A histidine sits on a helix of the target, an anti-sigma factor antagonist from Mycolicibacterium psychrotolerans, beside the strand where a nanobody's CDR3 loop docks. Every structure and binding verdict here is computed rather than measured.

Target: MIVVSDETTQADGHTALPSDRLFALDAIPMDGVVVLAARGEVDLTTAPVLADAIASHLAAAPYGLIVDLSNVDFLASAGMTVLLEGHQSARRSEKRFGVVADGRGTSRPMKLMGLDRELSLHATLSDALSDFR

Starting nanobody, the first lead: QVQLQESGGGLVQPGGSLRLSCAASGDISNIHTVGWYRQAPGHQRELVAVKTSSGSTYYTESVKGRFTISRDNARKMVYLQMNSLKPEDTAVYYCNAALLYTTPTRYLLDRYWGQGTQVTVSS

Numbering runs sequentially along each chain, and all swaps are in the nanobody.

## Candidate 1: L108V

Leu108, in CDR3, rests against target Arg21 and Ala24. Does L108V help binding, hinder it, or neither?

Prediction: Neither, really, so the lead stands. Valine keeps only the Arg21 contact, suggesting that reaching Ala24 matters little.

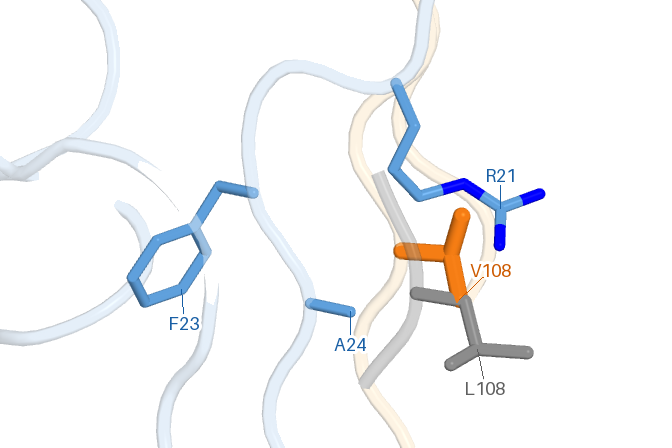
L108V near Arg21, Phe23 and Ala24, with the old side chain gray, the new one orange and target residues blue. These views use one predicted model apiece and draw its polar contacts as dashes; the text counts only contacts that most of the models share.

## Candidate 2: S54K and L108I

Ser54, in CDR2, has no stable target contact, while Leu108 meets target Arg21 and Ala24. Do S54K and L108I strengthen, weaken or preserve binding?

Prediction: They strengthen it, and both are carried forward. Ile108 and the nanobody's Asp110 now lie against target Arg21, while Lys54 finds no steady partner. Neither swap can be credited alone.

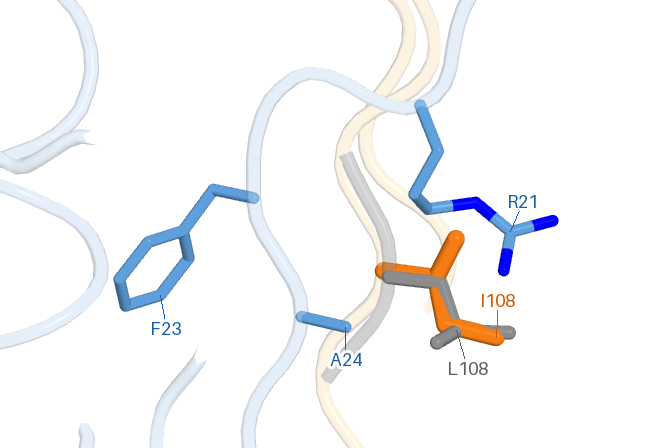
L108I beside target Arg21, Phe23 and Ala24.

## Candidate 3: K54R and T105N

Lys54 has no regular partner, and CDR3's Thr105 hydrogen-bonds to target Ala27, backbone to backbone. True or false: with K54R and T105N, binding about equals the current lead's?

Prediction: True, so neither is kept. Arg54 stays unpartnered, and Asn105 retains the bond while leaning on Ala27. Backbone pairing probably tolerates either side chain.

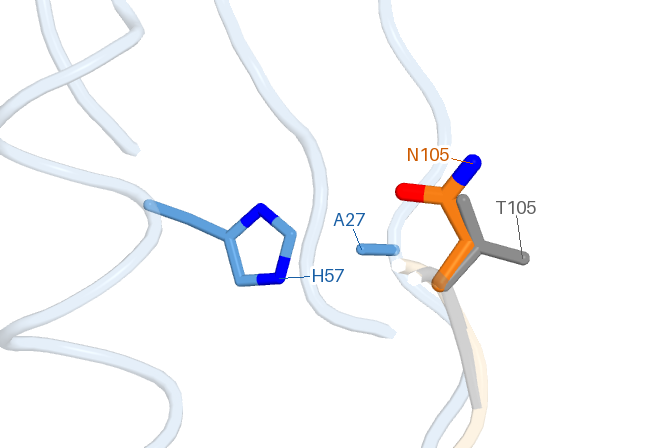
T105N with target Ala27 and His57.

## Candidate 4: Y107V and R111H

In CDR3, Tyr107 pairs with target Leu25's backbone, nestles against Leu25, Val49, Ala53 and His57, and hydrogen-bonds to His57. Arg111 makes a backbone bond and salt bridge with target Asp20 and touches Leu22. Do Y107V and R111H improve binding?

Prediction: No, it declines sharply. The pose shifts, Val107 loses Ala53 and His57, and His111 gives up Asp20. Either loss could be responsible.

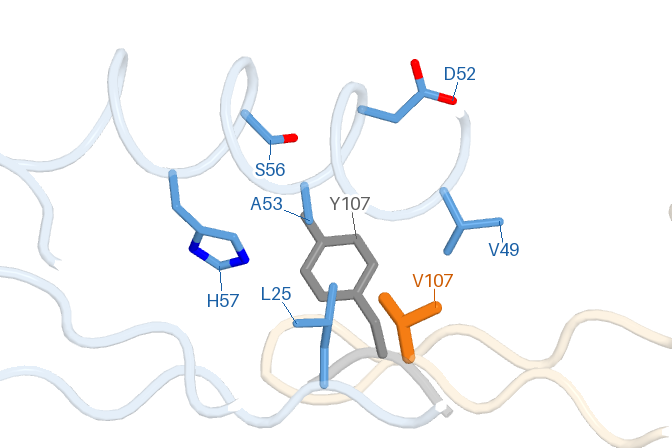
Y107V among target Leu25, Val49, Ala53 and His57.

## Candidate 5: L109D

CDR3's Leu109 bonds to the backbone of target Leu22 and Phe23 and presses against Leu22 and Thr46. How should L109D rank against the current lead?

Prediction: Far below it. No reliable docking emerges, probably because a carboxylate is costly to bury on this largely nonpolar patch.

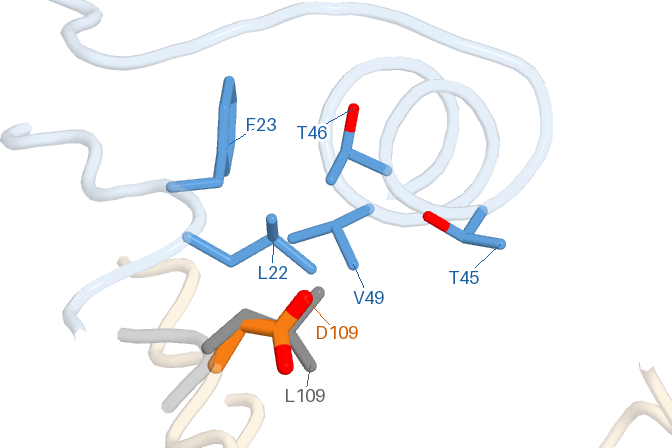
L109D laid onto the earlier design's pose, near target Leu22, Phe23 and Thr46.

## Candidate 6: Y107K

Tyr107 spans the target from Leu25 to His57. Is Y107K a help, a hindrance, or neither?

Prediction: A hindrance. Lysine still meets Leu25, Val49 and Ala53, but both it and the nanobody's Pro104 lose their link to His57, a likely cause.

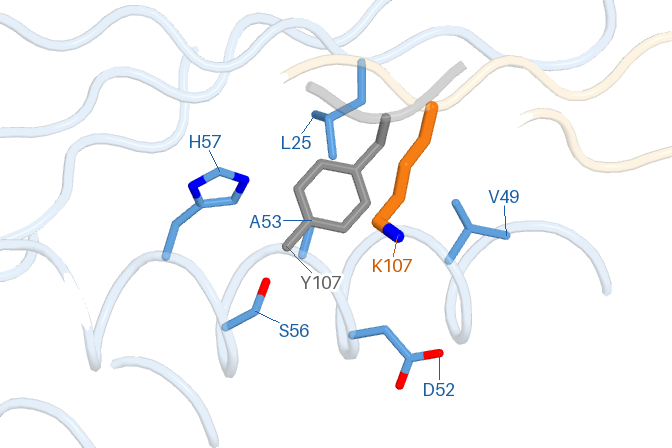
Y107K among target Leu25, Val49, Ala53 and His57.

## Candidate 7: Y107H

Tyr107 offers the target a ring for packing and a hydrogen bond to His57. Does Y107H strengthen, weaken or preserve binding?

Prediction: It weakens it. The pose moves, and histidine holds Leu25 and Ala53 but loses Val49 and His57. It seems too short to span the site.

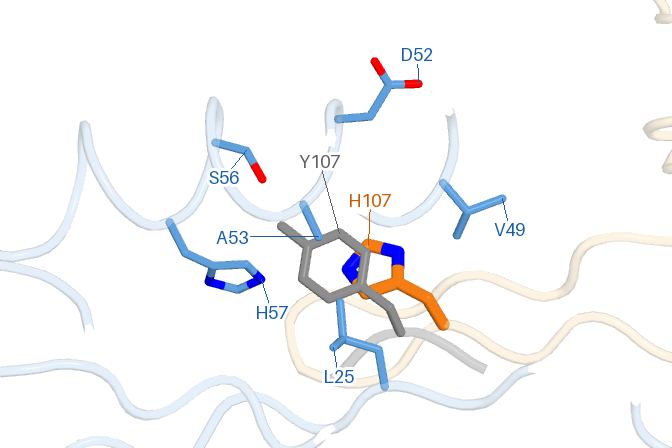
Y107H with target Leu25, Val49, Ala53 and His57.

## Candidate 8: A98L

Ala98, at the start of CDR3, makes no lasting target contact. True or false: A98L and the current lead bind about equally?

Prediction: False; the candidate binds better and becomes the lead. Leucine reaches target Leu22 and Thr45, apparently filling a gap. That seems to outweigh two nanobody losses: His32's hydrogen bond to Thr45 and Leu109's packing on Leu22.

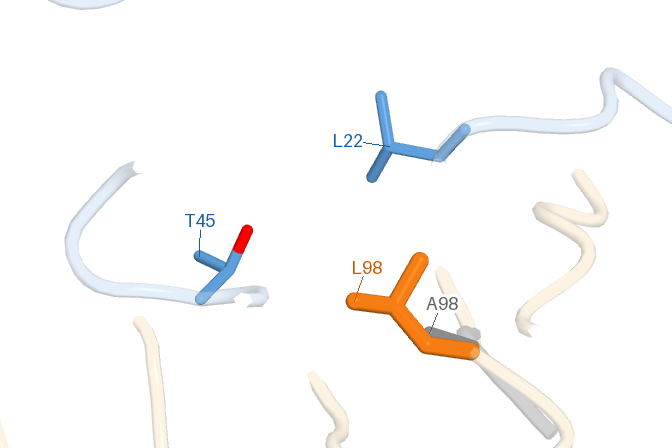
A98L beside target Leu22 and Thr45.

## Candidate 9: L109F

Leu109 keeps its backbone bonds and now sits against target Phe23, Thr46 and Val49. Does L109F improve binding?

Prediction: No, it falls steeply, and the complex cannot be modelled with confidence. The ring may be too bulky, so this spot appears to select for shape as well as nonpolar character.

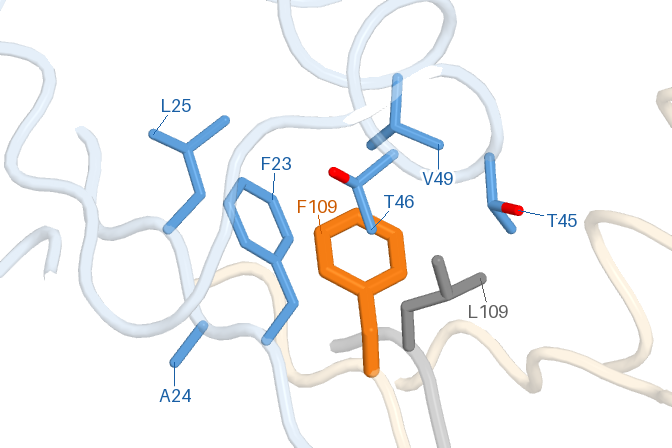
L109F near target Phe23, Thr46 and Val49.

## Candidate 10: H32K and T33L

In CDR1, His32 grazes target Pro48 and Val49, and Thr33 brushes Thr45. Where does a candidate with H32K and T33L rank?

Prediction: Below the current lead. Neither new residue holds a contact, and the pose shifts, parting nanobody Tyr58 from target Leu44 and Leu109 from target Phe23. That may explain the decline, though not which swap causes it.

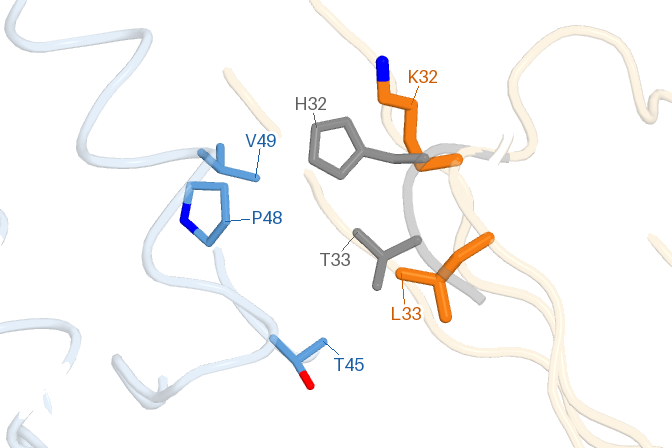
H32K and T33L near target Thr45, Pro48 and Val49.

## Candidate 11: L100T and Y107R

CDR3's Leu100 covers target Val49, while Tyr107 reaches across to His57. Do L100T and Y107R help, hinder, or neither?

Prediction: They hinder greatly. Thr100 only skims Val49. Arg107 gains contact with target Asp52 and a hydrogen bond to Ser56 but loses His57. Both swaps may contribute.

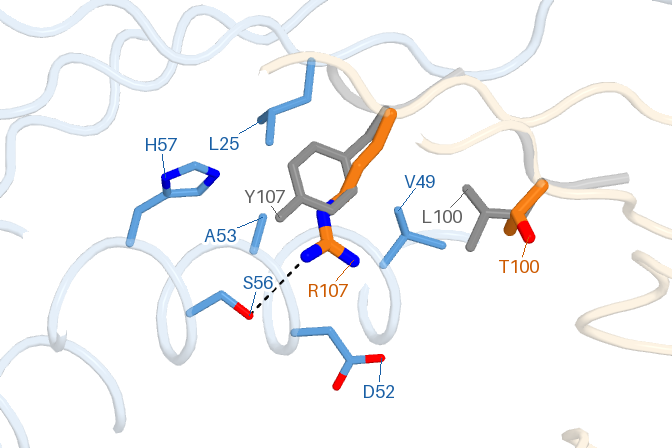
Y107R and L100T with target Val49, Asp52, Ser56 and His57.

## Candidate 12: Y107F

Tyr107 both touches and hydrogen-bonds to target His57. Does Y107F, which removes only its hydroxyl, strengthen, weaken or preserve binding?

Prediction: It weakens it severely. Phenylalanine keeps Leu25, Val49 and Ala53 but loses His57, suggesting that the hydroxyl matters. The contacts do not explain why the drop exceeds those with lysine or histidine.

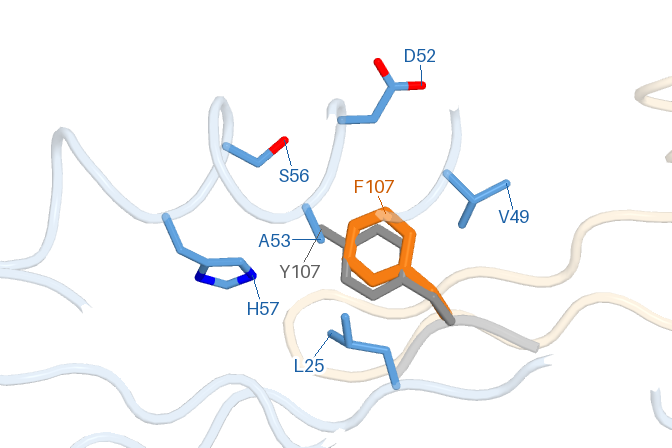
Y107F among target Leu25, Val49, Ala53 and His57.

## Candidate 13: N30R

Asn30, in CDR1, has no consistent target contact. True or false: N30R and the current lead bind about equally?

Prediction: False; the candidate binds better and takes the lead. Arg30 finds no steady partner either, so the contacts leave this gain unexplained.

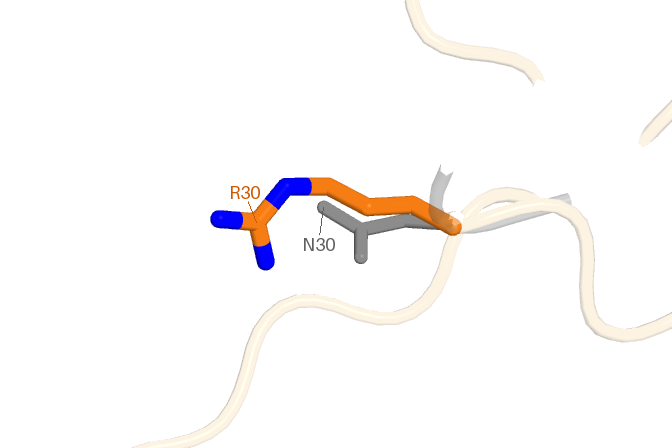
N30R, with no target residue close enough to draw.

## Candidate 14: T33S

Thr33 lightly touches target Thr45. Does T33S improve binding over the current lead?

Prediction: No, it is on a par, and threonine stays. Serine loses the faint contact, which probably contributes little.

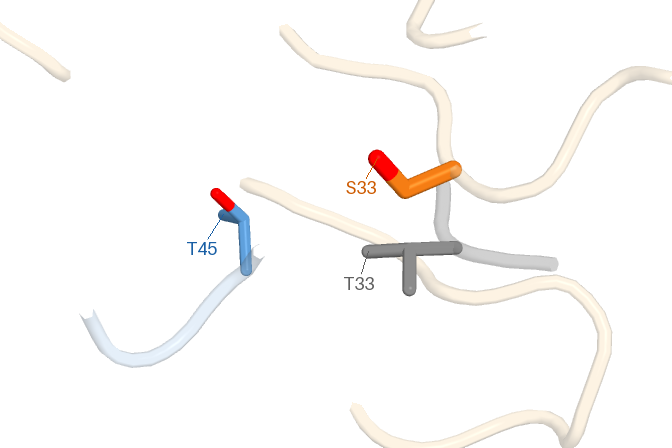
T33S near target Thr45.

## Candidate 15: T57I

The nanobody's Thr57, in CDR2, has no stable hold on the target. How should T57I rank?

Prediction: Level with the current lead, which is retained. The pose shifts, but isoleucine also finds nothing to pack against.

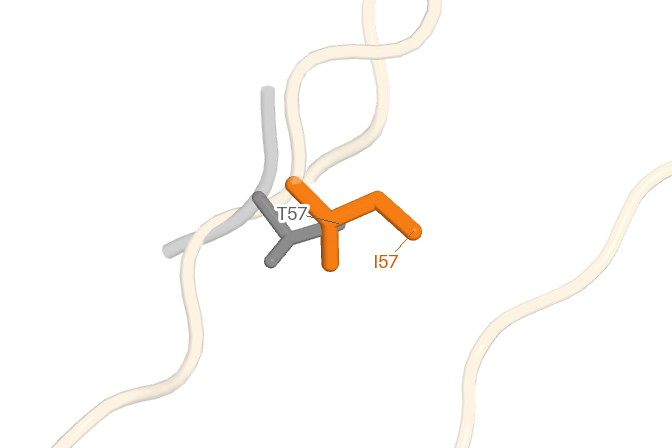
T57I, with no target residue near enough to show.

## Candidate 16: L100T

Leu100 lies against target Val49. Is L100T on its own a help, a hindrance, or neither?

Prediction: A hindrance. Threonine loses the contact, so this nonpolar spot on the helix appears to need leucine's reach.

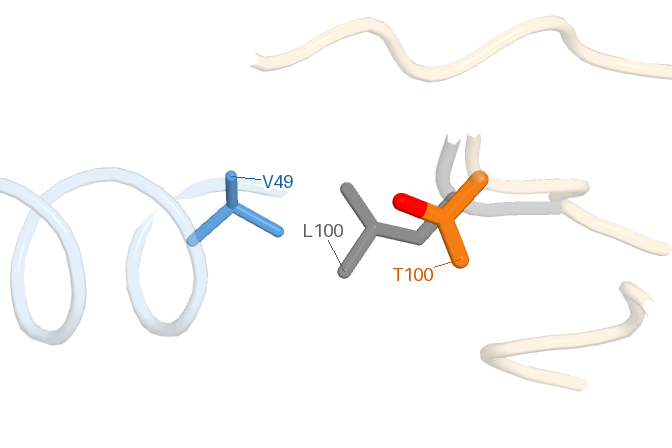
L100T beside target Val49.

## Candidate 17: V50H

Val50, in CDR2, just brushes target Leu44 and Thr45. Does V50H strengthen, weaken or preserve binding?

Prediction: It preserves it, and the lead is unchanged. Histidine packs against both residues, but the cost of burying a polar ring may offset the added contact.

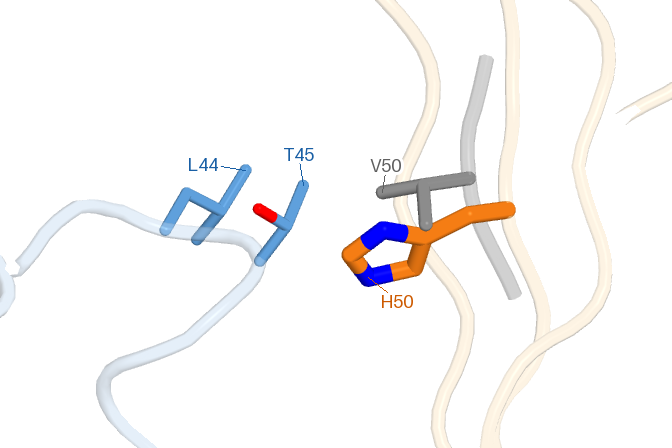
V50H with target Leu44 and Thr45.

## What this target wants

The best design is candidate 13, which carries N30R, S54K, A98L and L108I and is predicted to bind far better than the start.

Final nanobody: QVQLQESGGGLVQPGGSLRLSCAASGDISRIHTVGWYRQAPGHQRELVAVKTSKGSTYYTESVKGRFTISRDNARKMVYLQMNSLKPEDTAVYYCNALLLYTTPTRYILDRYWGQGTQVTVSS

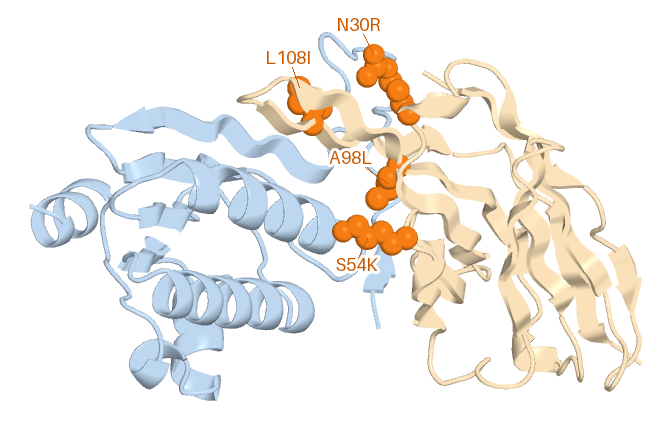
The final complex, with the target pale blue, the nanobody pale orange and changed side chains as orange spheres.

The predictions favor a CDR3 whose backbone pairs with the target between Asp20 and Ala27, held by well-fitted side chains. They favor tyrosine at nanobody position 107, since every replacement tried loses target His57. They also favor leucine at 109 against target Phe23, Thr46 and Val49, at 100 against Val49, and at 98 against Leu22 and Thr45.

In the final model, nanobody Lys54, Arg106 and Asp110 form salt bridges with target Asp52, Asp26 and Arg21, respectively, and the framework pairs with the target's N-terminal strand. The value of these contacts is not tested separately.

Positions 54, 57, 105 and 108 appear to tolerate the swaps tried. The predictions argue against removing the hydroxyl at 107, placing aspartate or a bulky ring at 109, shortening Leu100 to threonine, or combining H32K with T33L.